Mutations at the interface of a nanobody designed against MutS

The target is the DNA mismatch repair protein MutS from Acidobacteriota.

Target sequence, possibly a single domain: MTASEDDDFDPNDPFPDPVEIEITDVFDLHTIPPRQVKAVVEEYLLEARARGFTSVRIIHGKGIGVQRDLVRSILARTSWVLSWTDAPPDAGGLGATIVHLDNTMD

Starting nanobody, numbered sequentially rather than by an antibody scheme: QVQLQESGGGLVQAGGSLRLSCAVSGITVLLAIMYWYRQAPGKQRELVAIIEAVGGTKYADSAKGRFTISRDNTKNTVYLQMDNLKPEDTAVYYCNARFNRENYWGQGTQVTVSS

Predicted complex (target, then binder):
């Protein structure tokens, strides 16, 4: 049996709008359960590199510090990450990290 | 190349259980929306269950309370646990992945529930 939030009985869309993760040059970790953050960041970086991004912004938040440190430890171990910095204030400041990627294939 | 391969189908008596597996290569199930669909002969394909990238699950009314979708990220595999099976659950079951605006389909696995 299928269902839709709409009143039109669409048998091909029985579930309302599941959330997609789109691979863009901005990635927000706020919705990621903490136990999944490491794996998600690792997979996101691989996908971003494969798509040819040279600069990405990872939004990890200010108030827990732990996510920021986790992200930066992953970056430090990733050979094709060239550098990272705090984001400018209008792009998240201390709550986000700008990452520069080498998108040439090893 | 993205590939989805279902397994675990078969013949089972009504009231029995089966666990279907969808082994995925070429994309990570962690970042995808993963679906189970089914199609009985002469019927439209219908959505059975969803597991979202952030772990949310949703079920068709016909599956609620009997079926459980789950994911093992280390094996890159999605499961459908089907309990208390009924003859009307007889169908070919397909997994589908939505990743980065693309859809990928498996070949399907037959489930037959005898009375």
């Amino acid at each position: 049996m299928t269902a839709s939030e709409d009143d039109d009985f669409d048998p091909n869309d029985p579930f309302p709008d599941p959330v997609e993760i789109e691979i863009t040059d901005v990635f927000d970790l706020h919705t990621i359960p903490p136990r999944q953050v490491k794996a998600v960041v690792e997979e996101y970086l691989l996908e971003a590199r494969a798509r040819g991004f040279t600069s990405v912004r990872i939004i990890h938040g200010k108030g827990i510090g732990v996510q920021r440190d986790l992200v930066r430890s992953i970056l430090a171990r990733t050979s094709w990450v060239l550098s990272w910095t705090d984001a400018p204030p209008d792009a998240g400041g201390l709550g986000a990290t700008i990452v520069h990627l080498d998108n040439t294939m090893d | 190349q993205v590939q989805l391969q279902e397994s675990g189908g078969g013949l089972v008596q009504a009231g029995g259980s089966l666990r279907l597996s969808c082994a995925v290569s070429g994309i990570t199930v962690l970042l995808a929306i993963m679906y189970w669909y089914r199609q009985a002969p002469g019927k439209q394909r219908e959505l059975v269950a969803i597991i979202e990238a952030v772990g949310g699950t949703k079920y068709a009314d016909s599956a609620k309370g009997r079926f459980t979708i789950s994911r093992d990220n280390t094996k890159n595999t999605v499961y459908l646990q089907m309990d208390n099976l009924k003859p009307e659950d007889t169908a070919v079951y397909y997994c589908n992945a939505r990743f980065n605006r693309e859809n990928y389909w498996g070949q399907g696995t037959q489930v037959t529930v005898s009375s």

None of these binders has been made or assayed, and all structures and binding effects are computed.

After the binder mutations L31K, A53W and N100F, the predicted affinity is far lower than that of the starting design, which remains the incumbent. Originally, Leu31 rests on target Glu43 and Ala53 on target Ile21, while Asn100 lies against target Ile23 and Arg51 and hydrogen-bonds to the Ile23 backbone. A phenylalanine side chain cannot form that bond, and tryptophan needs much more room than alanine. The variant has no reliable placement, however, and no single mutation can be blamed.

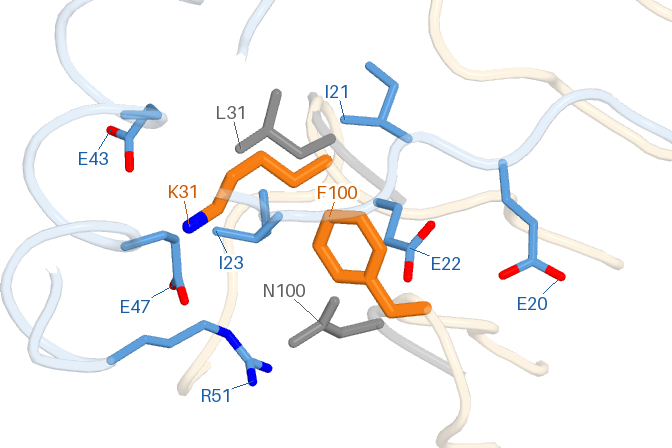
N100F and L31K overlaid on the earlier pose near target Ile23, Glu43 and Arg51, with old side chains gray, new ones orange and target residues blue. Throughout, dashed lines are the polar contacts of just the one model drawn; the discussion ignores those that don't recur across predictions.

L31N with V54M and Y59I gives what is expected to be a much worse binder. Asparagine removes the hydrophobic side chain that meets target Glu43. Binder Val54 only grazes target Thr31, Ile32, Pro33 and Gln36, as Tyr59 does target Phe15. The new contacts are too uncertain to explain the loss.

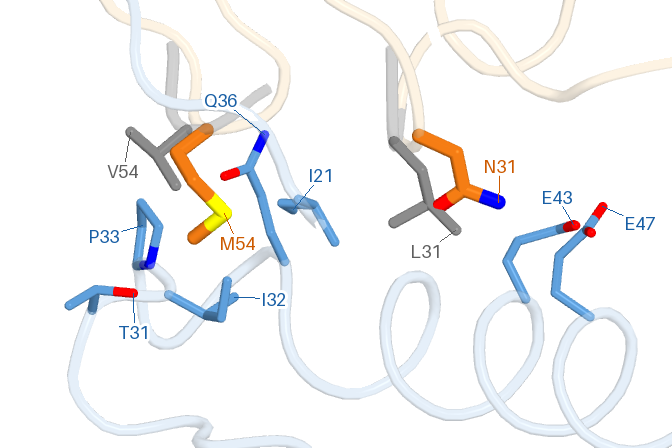
V54M and L31N overlaid on the earlier pose near target Thr31, Pro33, Gln36 and Glu43.

The E52D variant is predicted to be a stronger binder than the incumbent, and replaces it. In CDR2, Glu52 lies against target Pro18. Asp52 keeps that contact, adds one with target Val19 and hydrogen-bonds to its backbone. Nearby, binder Ala53 gains a backbone-to-backbone hydrogen bond with Val19, and binder Val54 settles against target Val19 and Pro33. Since the charge is unchanged, the shorter side chain probably lets the two loops fit more closely.

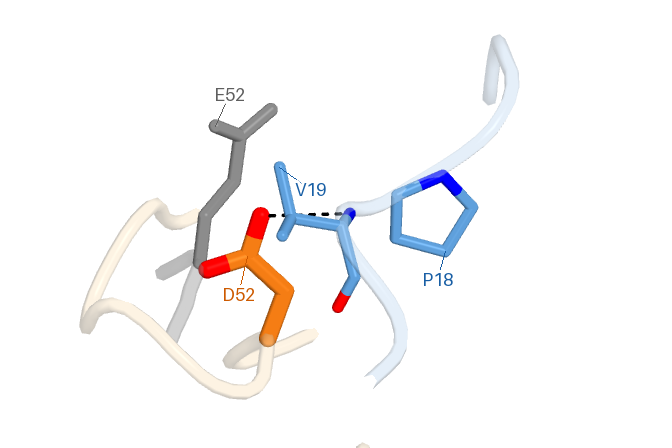
E52D beside target Pro18 and Val19.

After L31I, D52P and F99Y, the computed affinity is far lower. The mutations alter the binder's contacts with target Glu43, Pro18 and Val19, and Glu47, respectively, and no dependable complex emerges. Proline cannot reproduce the side-chain hydrogen bonding of Asp52 and may distort CDR2, but its effect is not separated from the others.

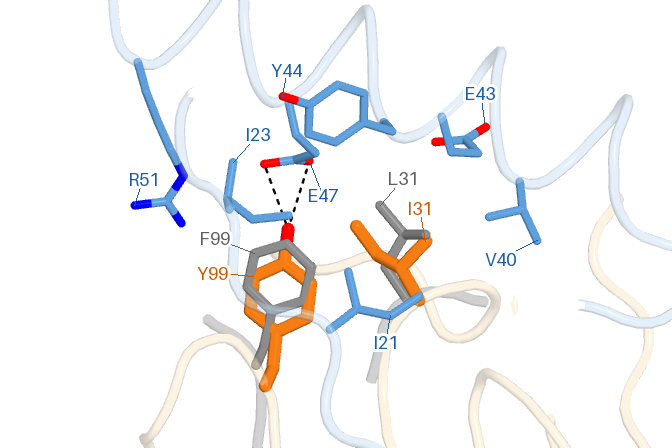
L31I and F99Y with target Ile23, Glu43, Tyr44 and Glu47.

G56R is probably a neutral change, according to the prediction, and is not kept. Gly56 in CDR2 has no stable contact, and arginine only brushes target Val19, while binder Ala60 loses contact with target Phe15. Although the target is acidic, the added positive charge finds no salt-bridge partner.

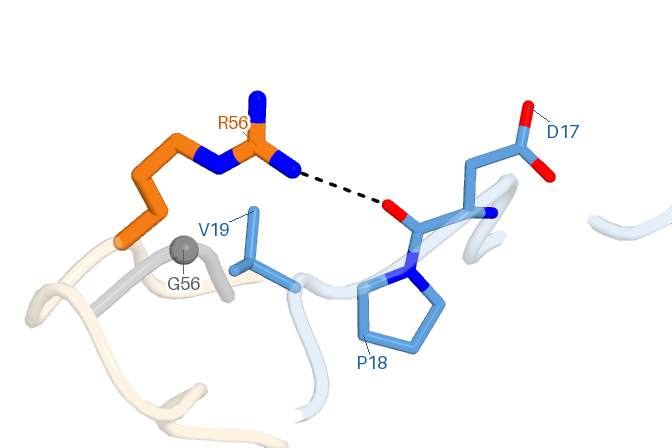
G56R near target Asp17, Pro18 and Val19.

The R98Y variant is modelled as a weaker binder than the incumbent. Arg98 in CDR3 lies against target Glu20 and forms a salt bridge with it, whereas tyrosine keeps the contact without the charge pairing. Binder Asn100 also gives up its hydrogen bond and packing with target Ile23, bonding to target Arg51 instead. The missing salt bridge is a likely cause, though this rearrangement may contribute.

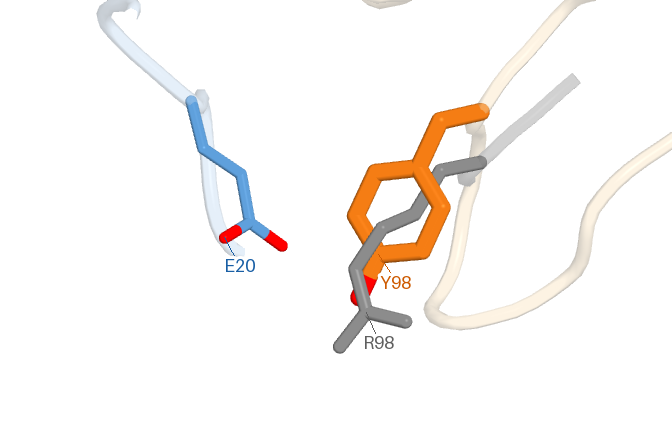
R98Y beside target Glu20.

After V54Y, the predicted affinity falls sharply. Binder Val54 sits among target Val19, Ile32 and Pro33, with its backbone hydrogen-bonded to target Gln36. The tyrosine variant cannot be placed with confidence, which suggests that this nonpolar patch accommodates a compact side chain better than a long aromatic one.

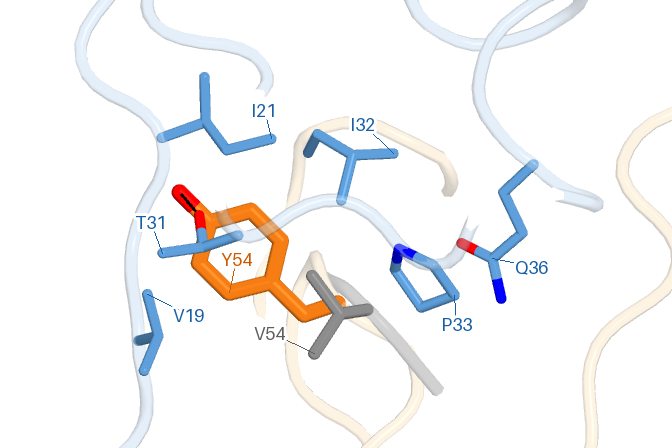
V54Y among target Val19, Ile32, Pro33 and Gln36.

The combination of I33T, F99L and N100Q is expected to bind much worse. In the incumbent, Ile33 of CDR1 spans target Pro18, Val19 and Glu20, Phe99 covers target Glu47, and Asn100 engages target Ile23 and Arg51. The mutations reduce nonpolar surface and lengthen a hydrogen-bonding side chain. Any of them could matter, and the variant's binding geometry is unresolved.

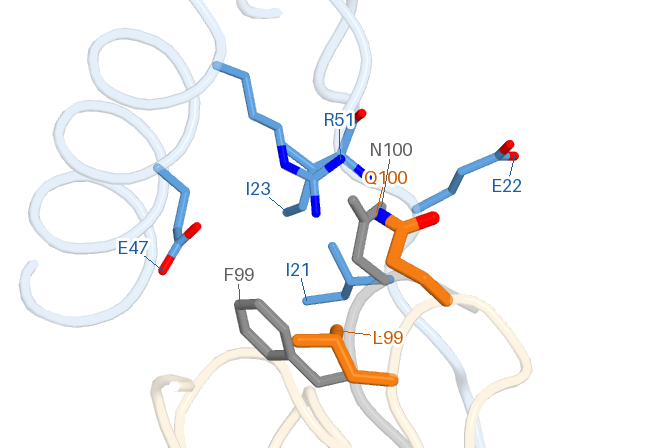
N100Q and F99L with target Ile23, Glu47 and Arg51.

The variant carrying L30F, D52E and K58R is predicted to be far weaker than the incumbent. Binder Phe30 meets target Ala39, Val40 and Glu43 as leucine does, and Arg58 keeps the lysine's contact with target Phe15. Restoring Glu52 removes its packing and hydrogen bond with target Val19. Binder Ala53 also loses its bond to Val19, and Ala60 and Asn100 their packing with target Phe15 and Ile23. This is consistent with undoing E52D, although the other mutations may add to the loss.

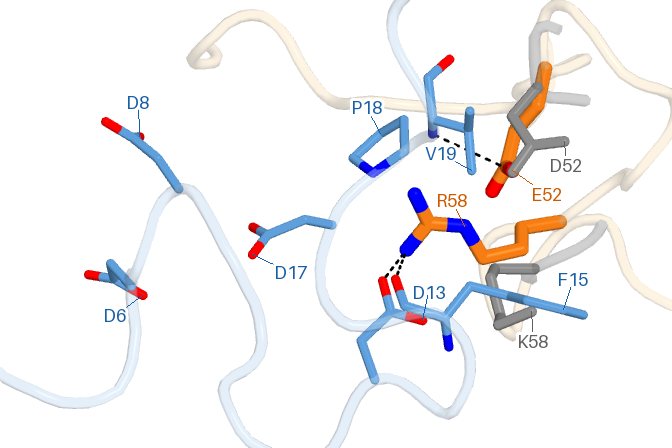
K58R and D52E with target Phe15, Asp17, Pro18 and Val19.

After T28S, G55S and K58H, the predicted affinity is higher, and all three join E52D in a new incumbent. In CDR1, Ser28 touches target Glu43 more lightly than threonine does. In CDR2, His58 retains the contact with target Phe15, and position 55 exchanges a glancing contact with target Gln36 for similar ones along Asp17, Pro18 and Val19. Binder Val54 gains packing with target Ile21 and Thr31, and Phe99 with target Ile23. In return, Asp52 stops packing against target Val19, and Ala53 loses its bond to Val19 and its contact with target Ile21. The redistributed packing may underlie the gain, but this variant alone cannot assign it to one mutation.

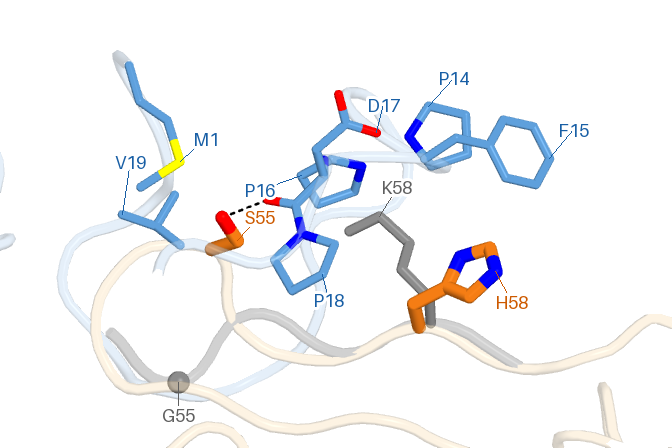
K58H and G55S near target Phe15, Asp17, Pro18 and Val19, with the old binder overlaid on the new pose.

S55G yields what is computed to be a much worse binder. The nanobody shifts, and position 55 returns from target Asp17, Pro18 and Val19 to Gln36. Earlier contacts reappear, those of binder Ser28 with target Glu43 and of Asp52 and Ala53 with target Val19. However, binder Val54 leaves target Ile21, and Asn100 loses hydrogen bonds to target Glu20 and Arg51. This reversal isolates Ser55 as important. Its own contacts are slight, so it may act by restricting a loop that glycine leaves flexible.

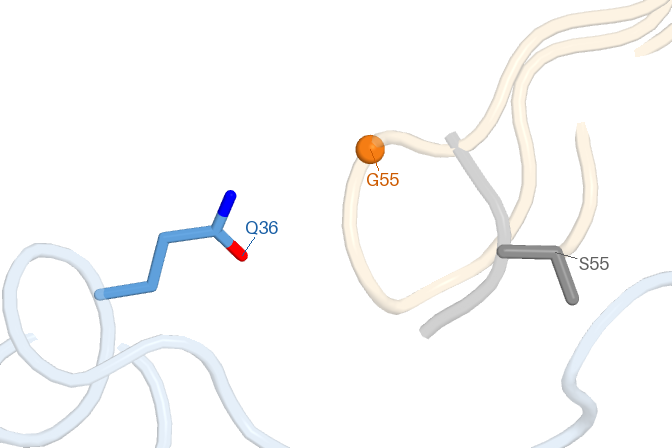
S55G near target Gln36, with the old binder overlaid on the new pose.

The L30F variant is predicted to bind far more weakly than the incumbent. Leucine and phenylalanine at this CDR1 position both lie against Ala39, Val40 and Glu43 of the target helix, so the contacts do not explain the result. The rigid ring may simply fit that surface less well.

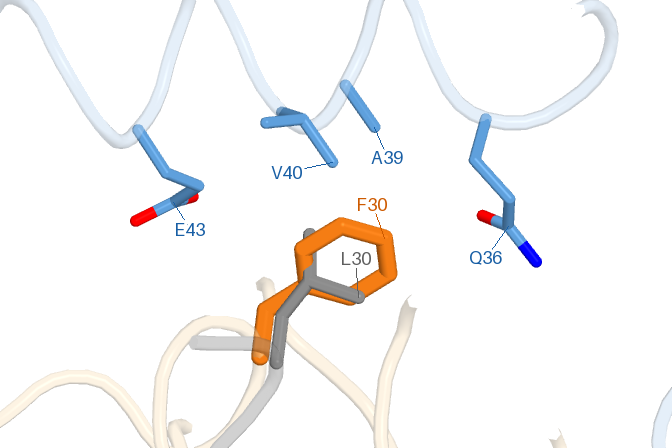
L30F against target Gln36, Ala39, Val40 and Glu43.

After R101K, the modelled affinity is about the same, and the incumbent keeps arginine. Both CDR3 residues hydrogen-bond to target Glu20 through their backbone, but lysine lacks the salt bridge to target Glu22. That bridge appears to contribute little.

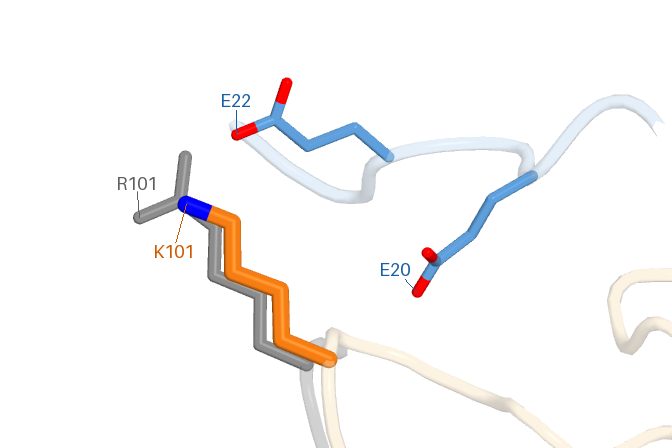
R101K beside target Glu20 and Glu22.

L30H is expected to make a much worse binder. Leu30 covers target Ala39, Val40 and Glu43, whereas the histidine variant finds no well-defined position. Since a polar ring and a nonpolar ring both fare poorly, this part of the helix seems to favor leucine's aliphatic shape.

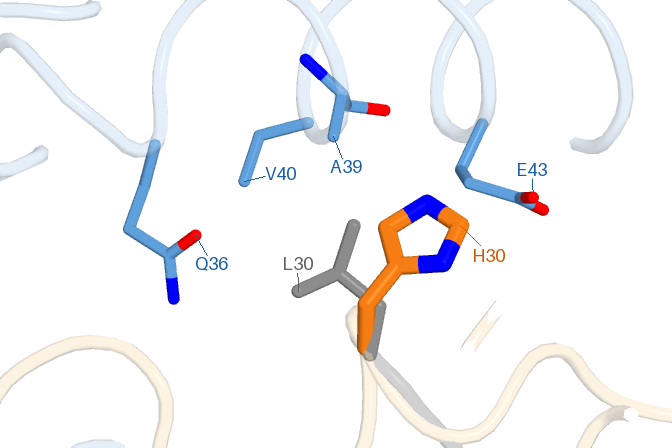
L30H overlaid on the earlier pose near target Ala39, Val40 and Glu43.

The variant with L30F, Y35T and R101Y is a far weaker binder than the incumbent in the prediction. Phe30 keeps target Ala39 and Val40 but loses Glu43, and Thr35 lacks the tyrosine's faint contact with target Pro18. Tyr101 retains the backbone bond to target Glu20 and replaces the Glu22 salt bridge with a hydrogen bond and packing. Binder Val54 separates from target Ile21 and Thr31, and Asn100 loses its bond to target Arg51. L30F is damaging alone and could suffice here, leaving the other effects unknown.

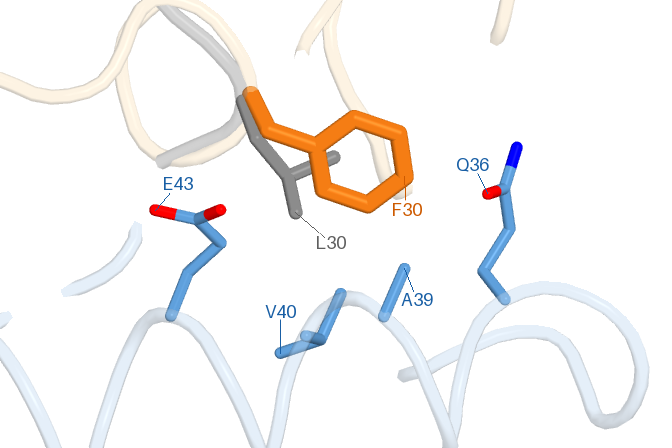
L30F near target Ala39, Val40 and Glu43, with the old binder overlaid on the new pose.

After D52Y, the computed affinity is much lower. Tyrosine still meets target Pro18 but forfeits the hydrogen bond to the Val19 backbone, and the binder shifts. Its Ile33 and Val54 both leave target Val19, and Val54 trades target Ile21 for Ile32 and a backbone bond to Gln36, while binder Ala53 regains Ile21. As with glutamate, a longer side chain appears to spoil the close fit of CDR2.

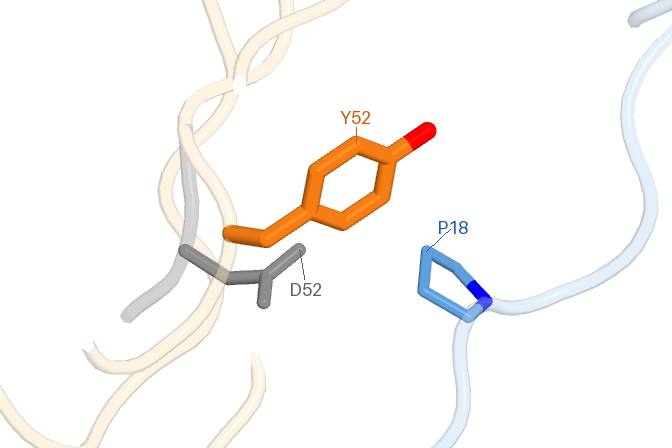
D52Y beside target Pro18, with the old binder overlaid on the new pose.

R101G is predicted to be roughly neutral and is not carried forward. Removing the binder side chain eliminates the salt bridge with target Glu22 but preserves the backbone hydrogen bond to target Glu20. Together with R101K, this suggests that neither charge nor length matters much here.

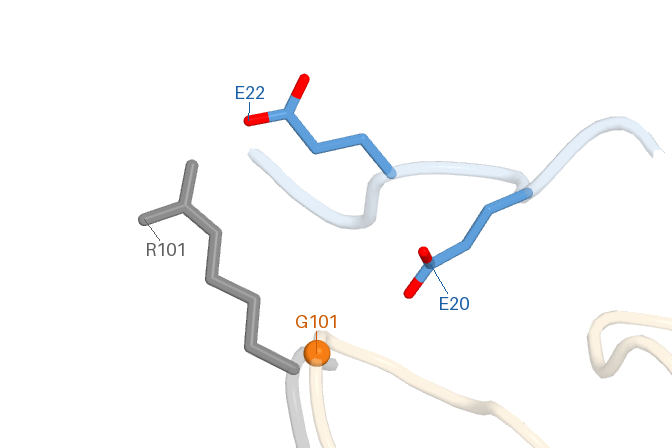
R101G beside target Glu20 and Glu22.

The S28D variant is expected to be a far weaker binder than the incumbent. Ser28 only skims target Glu43, so aspartate would bring a negative charge close to an acidic helix. Repulsion is a plausible cause, although there is no trustworthy structure of the variant to support it.

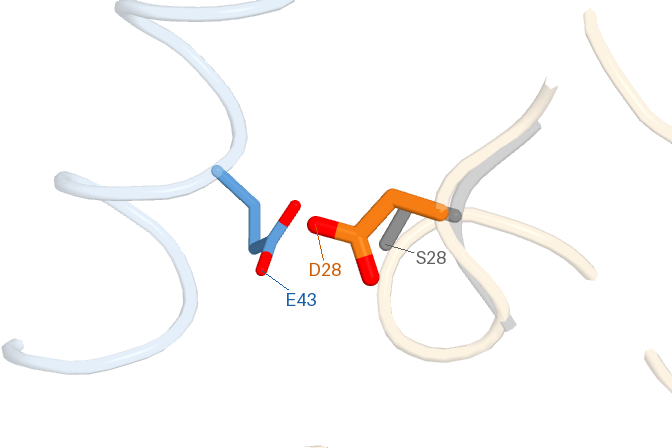
S28D overlaid on the earlier pose near target Glu43.

After L31F, the predicted affinity is far lower. Binder Leu31 rests on target Glu43, while phenylalanine also reaches target Ile21, Ile23, Val40, Tyr44 and Glu47 and forms a backbone-to-backbone bond with Ile21. The binder moves, so that Asp52 exchanges packing with target Pro18 for Val19 and Phe99 gains a backbone bond to target Glu20. Meanwhile, Val54 loses target Ile21 and Arg98 loses its salt bridge to target Glu20. The extra local contact apparently does not repay the disruption elsewhere.

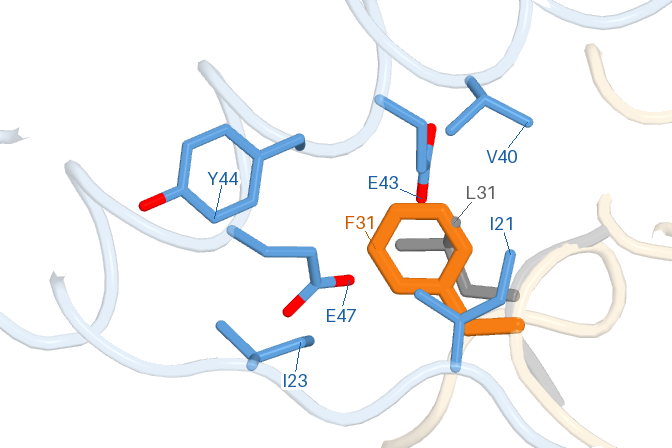
L31F among target Ile21, Ile23, Val40, Glu43, Tyr44 and Glu47.

The best design carries T28S, E52D, G55S and K58H. It is predicted to bind far better than the starting nanobody, with moderate confidence in the modelled interface.

Final sequence: QVQLQESGGGLVQAGGSLRLSCAVSGISVLLAIMYWYRQAPGKQRELVAIIDAVSGTHYADSAKGRFTISRDNTKNTVYLQMDNLKPEDTAVYYCNARFNRENYWGQGTQVTVSS

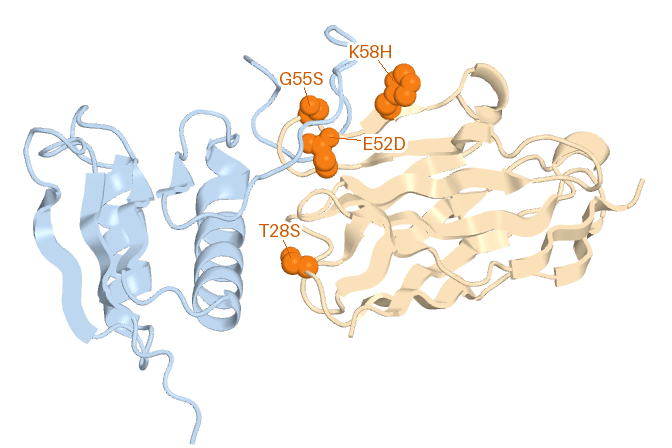
The final complex, with the target pale blue, the binder pale orange and side chains that differ from the start shown as orange spheres.

The predictions favor a binder whose CDR2 fits closely along the target loop from Phe15 to Ile21. This calls for a short aspartate at binder position 52 to bond with the target Val19 backbone, a compact hydrophobic residue at 54, and serine rather than glycine at 55. Binder Ile33 and Ile50 supply nonpolar contact around target Pro18, and His58 meets target Phe15, though none is varied alone. Against the target helix, leucines are favored at binder positions 30 and 31, with a small neutral residue at 28. In CDR3, Arg98 is favored for pairing with target Glu20, while Phe99 covers target Ile23 and Glu47 and Asn100 bonds to target Glu20 and Arg51. The side chain at binder position 101 appears dispensable.

The predictions disfavor aromatic replacements at binder positions 30, 31, 52, 54 and 98, and a negative charge at 28. Added contacts are best judged by what they do to the fit of the whole interface.